How does an antibody fragment grip a helical surface where acids and bases sit side by side, interspersed with greasy and aromatic side chains? Every charge it covers gives up water and needs something in return. That is the problem this site on a bacterial helix-turn-helix domain-containing protein poses for a nanobody (VHH).

Target: MEIKDIIKHIHCYMELQNNAERITQEDMAKRIGISKRAYSEYYRGNNKPLGMKVLLRMLNKLTNDEIIKIVRMWQEDETRGRKREKKEKII

Starting nanobody: QVQLQESGGGLVQAGGSLRLSCAVSGITSDDYMSYWYRQAPGKQRELVAIITETGFAAYADSAKGRFTISRDNTKNTVYLQMDNLKPEDTAVYYCNADDDDPEYWGQGTQVTVSS

Predicted complex (target, then binder):
């Protein structure tokens, strides 16, 4: 599981909460207090490690059950060695 | 030019199952997110399920445990498997595909669940 996957998972959960309205990357960036460019880089996987403050802002948009799911998915992925297929492009 | 084509709707008895399909064409990458929505007469449209390009799926409470969204990137097709259908699932179901630019919508397919 990569950082971009977490970003997309949180994005999905927030859209499920949003009364059937889409949340664009620009809108998401505004909600979590970062630039659209920074969010797009996280979303596409073109980024450095996610900052703790940004992560907490994102988690605070979710329900308790959604937070637990994300944290447990990370734990499961780490148990499997995180690199199960080496799908990370070296490029 | 992006096109979405929905299929698989119909009439089914309560407790039954249907599998909806949404064929996506004209998109040159597979990194788009895909959505299923539904709208019953006199109600607001509601989001039912989302799937990411890697296959992570999330569901509205009304769909959890009964519906499964999936995708086949080799066919550019998104599916919604609906099991244990109830009369309140009666609606027009719409698929949608979006990355961060123009939204693309299907025409809708009617699902009718009789008691």
């Amino acid at each position: 599981m990569e950082i971009k996957d977490i970003i997309k998972h949180i994005h999905c959960y927030m859209e499920l909460q949003n009364n059937a309205e889409r949340i664009t990357q620009e809108d998401m960036a505004k909600r979590i207090g970062i630039s659209k460019r920074a969010y797009s880089e996280y979303y596409r996987g073109n980024n450095k490690p996610l900052g703790m403050k940004v992560l907490l802002r994102m988690l605070n948009k979710l329900t308790n059950d959604e937070i637990i799911k994300i944290v447990r998915m990370w734990q499961e992925d780490e148990t499997r060695g995180r690199k199960r297929e080496k799908k990370e492009k070296i490029i | 030019q992006v096109q979405l084509q929905e299929s698989g709707g119909g009439l089914v008895q309560a407790g039954g199952s249907l599998r909806l399909s949404c064929a996506v064409s004209g998109i040159t990458s597979d990194d788009y997110m895909s959505y299923w929505y539904r709208q019953a007469p006199g109600k607001q449209r509601e989001l039912v399920a989302i799937i990411t390009e890697t296959g992570f799926a999330a569901y509205a409470d009304s769909a959890k445990g009964r519906f499964t969204i999936s995708r086949d990137n080799t066919k550019n097709t998104v599916y919604l498997q609906m099991d244990n259908l109830k009369p309140e699932d009666t609606a027009v179901y719409y698929c949608n595909a979006d990355d961060d630019d123009p939204e693309y919508w299907g025409q809708g397919t009617q699902v009718t669940v009789s008691s």

All structures and outcomes here are computed, and none has been checked by experiment. Numbering runs sequentially along each chain, not by an antibody scheme. Every change is made in the nanobody, and each variant is built on and compared with the running best, initially the starting design.

## Arginines in CDR2

What does D31S+I50R+T52R do, given that I50 rests against the target's C12 and L16, D31 grazes its K8 and R44, and T52 grazes its K8, H9 and C12?

The variant ranks far worse and cannot be placed reliably on the target. Forcing a charge against nonpolar C12 and L16 is one plausible cause.

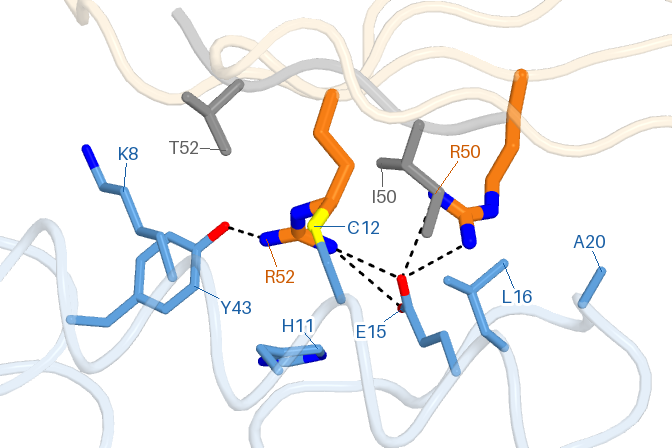
T52R and I50R near target K8, C12 and L16, with old side chains gray, new ones orange and target residues blue. Each close-up shows one of several predicted models, with close polar atoms joined by dashes; a bond that most other predictions lack is treated as absent in the text.

## Acids for aromatics

Y35 hydrogen-bonds to target E15, F56 covers target H9, Y13 and M73, and D100 bonds with target Q25 and R44. How does Y35E+F56D+D100Q fare?

It is predicted to bind far worse, with no trustworthy structure. Likely costs include an acid facing E15, a missing ring and a lost salt bridge.

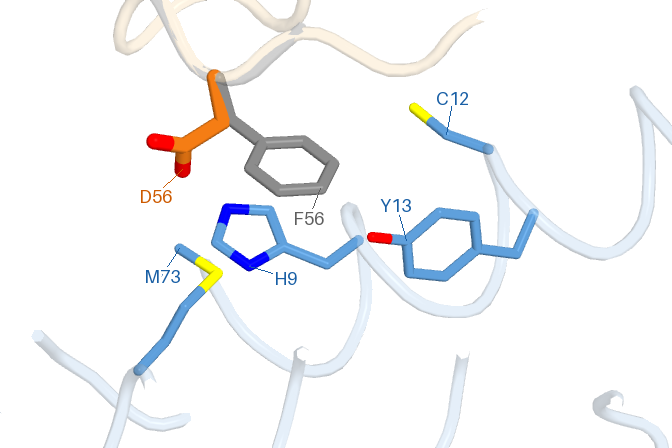
F56D overlaid on the earlier pose, beside target H9, Y13 and M73.

## Lysine, isoleucine and histidine

What about T52K+Y59I+N96H? T52 lightly meets target K8, H9 and C12, Y59 skims target L16, and N96 hydrogen-bonds to target R22.

This ranks far worse, and its placement is uncertain. A lysine beside the target's K8 may be repelled.

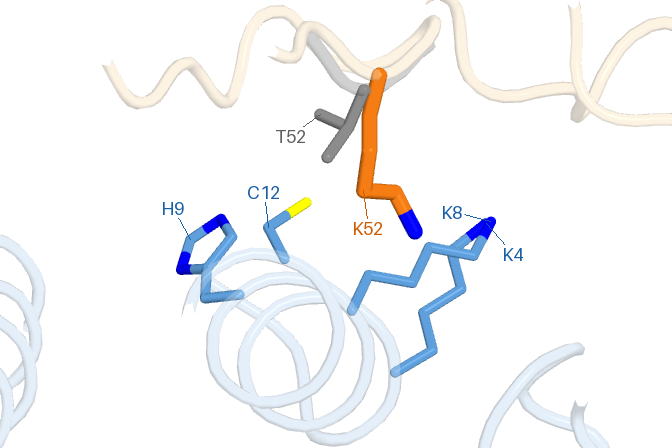
T52K overlaid on the earlier pose, near target K8, H9 and C12.

## Reversing a charge

M33 in CDR1 lies against target C12 and Y43, while E53 in CDR2 forms a salt bridge with target K8. What follows from M33I+E53R?

The pair is predicted to boost binding greatly and is carried forward in the running best. I33 sits against target K8 and C12, and R53 bridges to target E2 and D5, despite nearby K4. The binder's D31 gains a bridge to K4, though close to D5, and its T52 gains a hydrogen bond to target H9. These gains probably outweigh reduced packing at target E15 and the lost bond from N96 to target R22, but neither change can be credited alone.

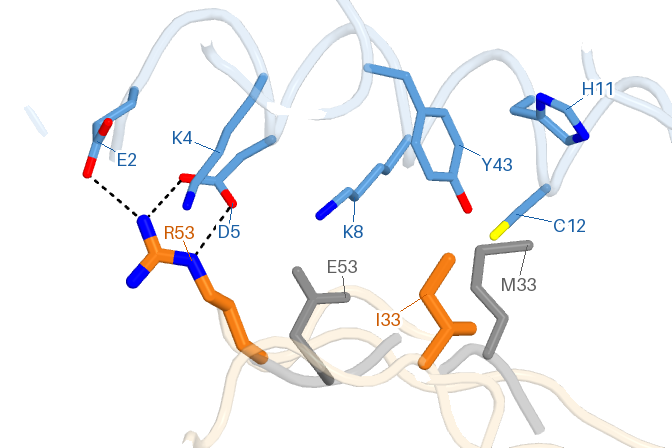
M33I and E53R with target E2, D5, K8 and C12.

## Moving the bulk in CDR1

Now D31 pairs with target K4 and K8, Y35 hydrogen-bonds to target E15 and R22, and R53 pairs with target E2 and D5. Where does D31W+Y35V+R53K land?

It ranks far worse. The nanobody shifts, bringing its Y32 against target M1, D5 and M73. W31 and K53 hold no lasting contact, and V35 only brushes target C12. Keeping a positive charge at 53 apparently cannot preserve this polar network.

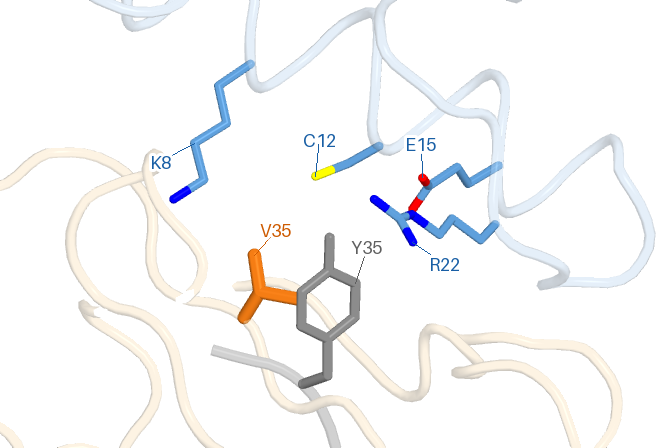
Y35V with target C12, E15 and R22.

## Rearranging oxygens

T54 touches target M1 and D5 and hydrogen-bonds to target H9. F56 lies against target H9, Y13, K69 and M73, and D98 bridges to target R22. What should T54V+F56Y+D98L do?

It is predicted to diminish binding sharply. On the target, V54 keeps only D5, Y56 trades Y13 and K69 for M1, and L98 merely leans on R22. Nonpolar contact seems a poor substitute for the lost bonds.

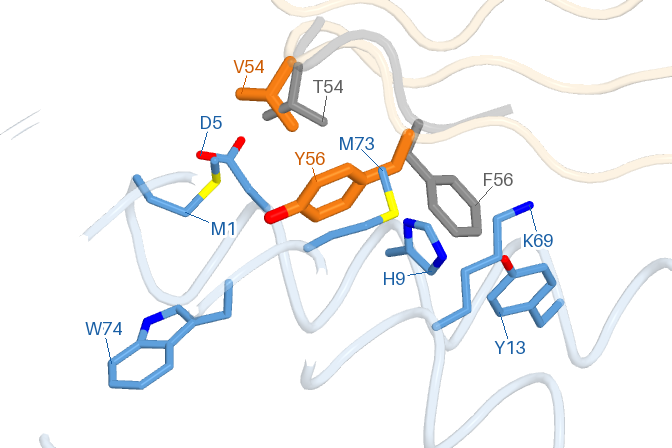
F56Y and T54V with target D5, H9, Y13 and M73.

## One carbon off, one oxygen on

How much can I33V+F56Y matter, when I33 contacts target K8 and C12, and F56 contacts target H9, Y13, K69 and M73?

The variant ranks far worse, with no dependable structure to explain why. Both positions may demand a close fit.

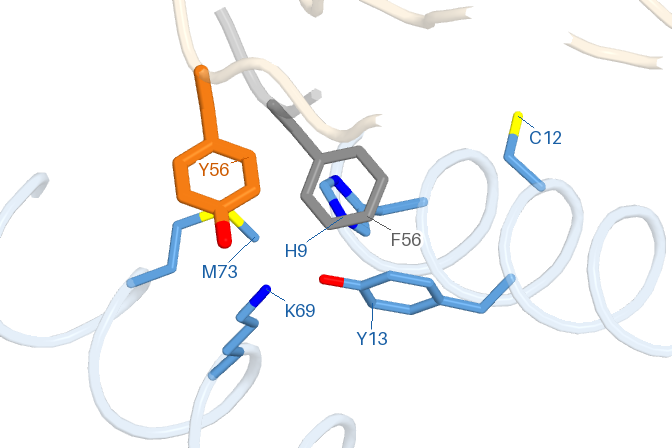
F56Y among target H9, Y13, K69 and M73.

## A serine and an isomer

D31 bridges to the target's K4 and K8, and I50 meets its C12 and L16. What happens with D31S+I50L?

It is predicted to bind much worse. S31 scarcely reaches K8, and L50 retains only C12. Serine cannot pair charges, and leucine's different branching may cost the L16 contact.

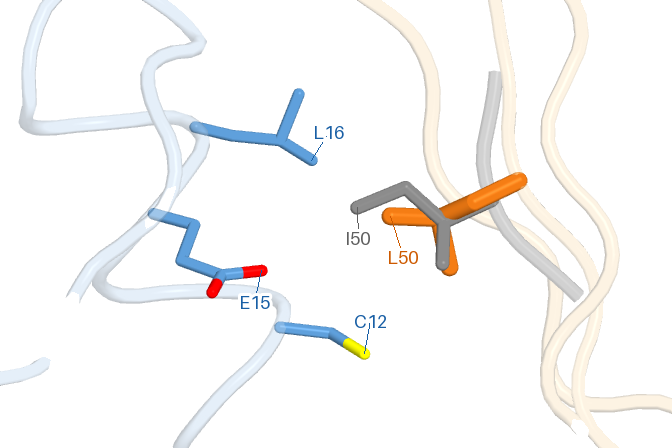
I50L beside target C12 and L16.

## A methyl and an amide

What comes of T54S+N96L, where T54 engages target M1, D5 and H9, and N96 now only skims target R22?

This ranks far worse. S54 hardly meets H9, L96 stays marginal at R22, and the binder's T52 and Y37 lose their respective hydrogen bonds to those residues. Threonine's methyl may help orient its hydroxyl.

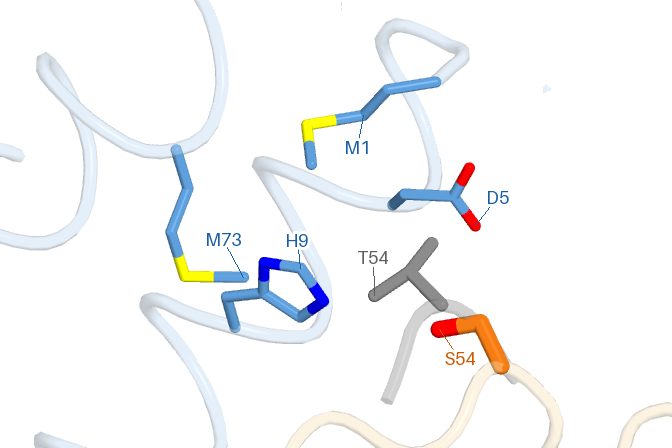
T54S with target M1, D5 and H9.

## Branching and reach

I33 rests on target K8 and C12, Y59 grazes target L16, and D98 pairs with target R22. How does I33L+Y59D+D98E compare?

It ranks worse. L33 and D59 keep their predecessors' contacts, but E98 gives up the salt bridge for a hydrogen bond to target Y43, and CDR2 loses contacts with target H9. The acid's length may matter alongside its charge.

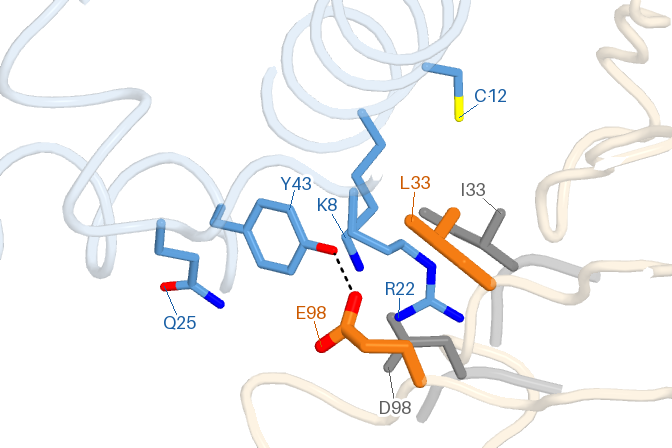
I33L and D98E with target K8, C12, R22 and Y43.

## Small polar side chains

Suppose F56N+D98T replaces both the ring against target H9, Y13, K69 and M73 and the acid paired with target R22. What then?

The changes are predicted to diminish binding severely, leaving no credible placement. Presumably these small neutral groups replace neither the ring's surface nor the acid's charge.

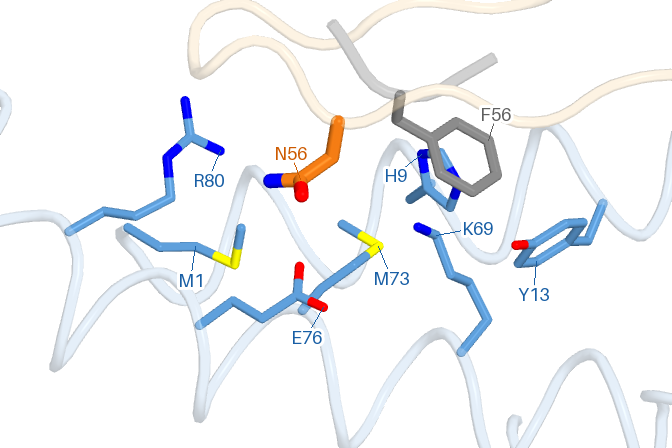
F56N near target H9, Y13, K69 and M73.

## A different ring

T52 hydrogen-bonds to the target's H9, which F56 also touches along with target Y13, K69 and M73. What does T52S+F56H bring?

It ranks far worse, and the complex is too uncertain to read. Histidine is aromatic but perhaps too small and polar here, and serine may contribute too.

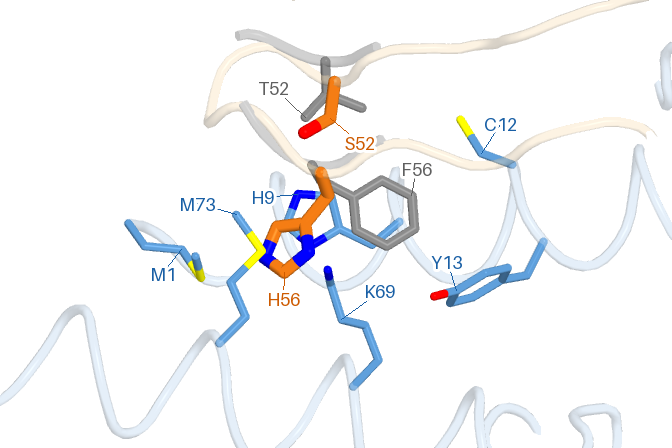
F56H and T52S overlaid on the earlier pose, near target H9, Y13 and M73.

## Two larger, one shorter

A58 touches target Y13, D99 has no stable partner, and E103 bridges to target R22. Which way does A58L+D99F+E103D go?

It is predicted to bind better and becomes the running best, with all three changes kept. L58 reaches target C12 as well as Y13, D103 keeps the bridge, and F99 finds no regular contact. Fuller nonpolar packing at 58 is a reasonable explanation, though no variant isolates it.

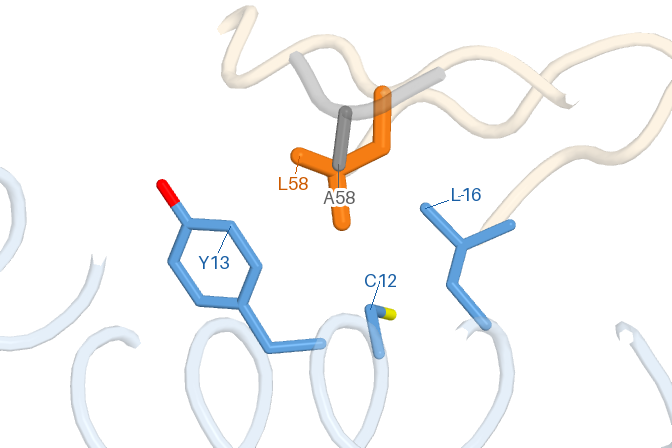
A58L with target C12, Y13 and L16.

## Relocating a hydroxyl

T54 touches target D5 and hydrogen-bonds to target H9, while F56 still covers target H9, Y13, K69 and M73. What is the effect of T54V+F56Y?

The variant ranks worse. Y56 hydrogen-bonds to H9 but leaves Y13, and the binder's V54 and T52 both lose H9. The new bond seemingly fails to repay those losses.

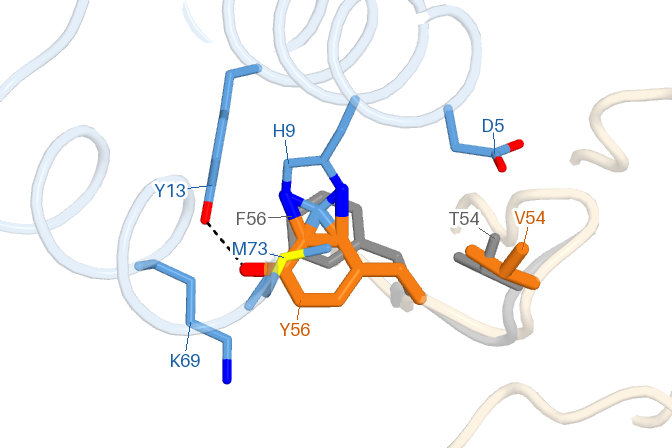
F56Y and T54V beside target D5, H9 and Y13.

## Leucine in CDR1

And S34L+F56Y, where S34 has no persistent target contact and F56 meets target H9, Y13, K69 and M73?

It is predicted to bind far worse, although framework residue L47 gains contacts. Y56 loses Y13. L34 stays out of contact but may disturb its loop, since D31 loses its bridge to target K8 and Y35 its bond to target R22.

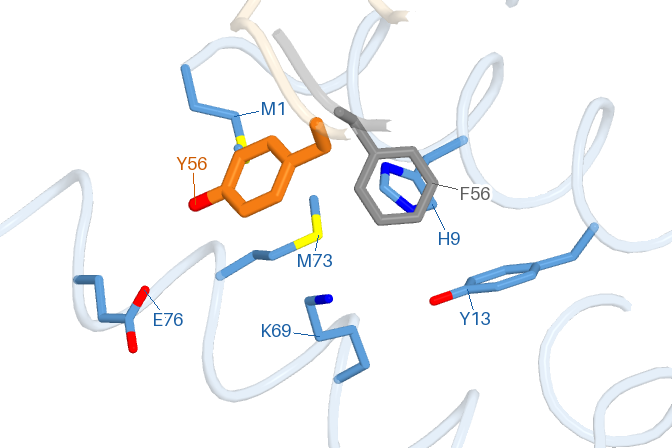
F56Y with target H9, Y13, K69 and M73.

## Leucine in CDR3

With F56 on that same target patch and D98 paired with target R22, how does F56Y+D98L do?

It is predicted to diminish binding. Y56 gains target I70 and a hydrogen bond to target E66 but loses target Y13, while L98 only brushes target R22 and Y43. R53 also loses its bridge to target E2. The lost contacts probably count for more than the new ones.

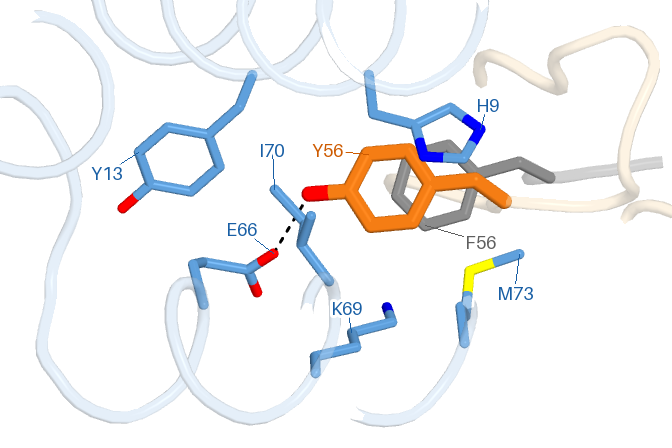
F56Y with target Y13, E66, K69 and I70.

## Tryptophan and valine

Y32 has no regular target partner, whereas T54 contacts target D5 and H9. What does Y32W+T54V yield?

It ranks worse. W32 remains unengaged, V54 keeps only D5, and Y35 loses its bond to target R22. Valine mimics threonine's shape, so the missing hydroxyl is a likely cost.

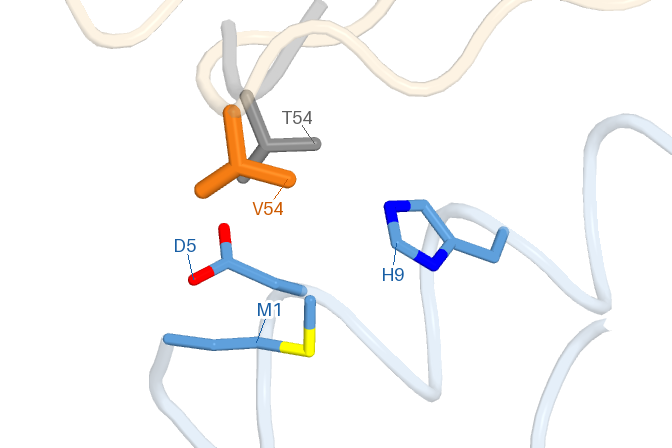
T54V beside target D5 and H9.

## Familiar changes, new background

Does T54V+F56Y+D98L behave differently on this running best? T54 meets target D5 and H9, F56 covers the patch around target Y13, and D98 pairs with target R22.

It is predicted to bind worse, though by a smaller margin than on the earlier background. Y56 bonds to target E66, but V54 loses H9, Y56 loses Y13 and L98 loses the salt bridge. Again the added bond appears insufficient.

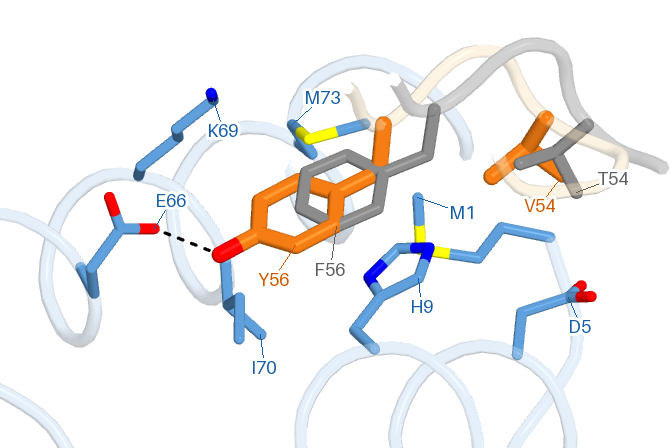
F56Y and T54V with target D5, H9, E66 and M73.

## What does this target want?

The overall best carries M33I+E53R+A58L+D99F+E103D. It ranks far better than the start, and its interface is predicted with moderate confidence.

Its sequence: QVQLQESGGGLVQAGGSLRLSCAVSGITSDDYISYWYRQAPGKQRELVAIITRTGFALYADSAKGRFTISRDNTKNTVYLQMDNLKPEDTAVYYCNADFDDPDYWGQGTQVTVSS

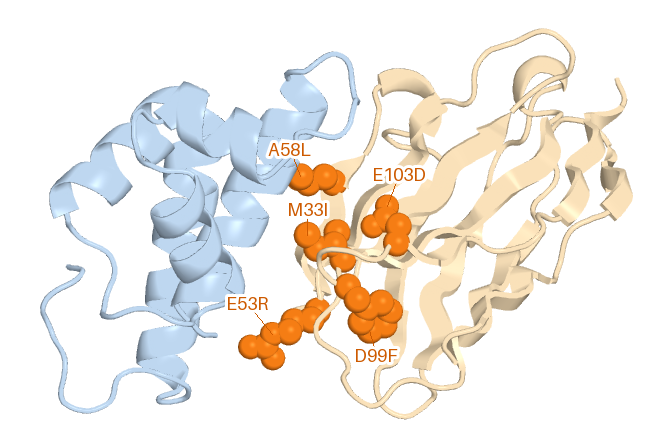
The whole final complex, with the target pale blue, the binder pale orange and side chains that differ from the start as orange spheres.

The predictions favor a nonpolar center surrounded by matched charges. In the center, the binder's I33, I50 and L58 gather around target C12, while F56 covers target H9, Y13, K69 and M73. Beside them, threonines at 52 and 54 hydrogen-bond to H9.

Around this center, they favor aspartate at 31 for target K4 and K8, arginine at 53 for target E2 and D5, and tyrosine at 35 for target E15 and R22. CDR3 supplies short acids, at 98 and 103 for target R22 and at 100 for target Q25 and R44.

Because changes always come in groups, each single preference is an inference. Still, the predictions argue against long bases at 50 and 52, against removing the acids at 31 and 98, and against assuming that look-alikes are interchangeable: every variant that replaces T54 or F56 ranks worse, even with valine or tyrosine.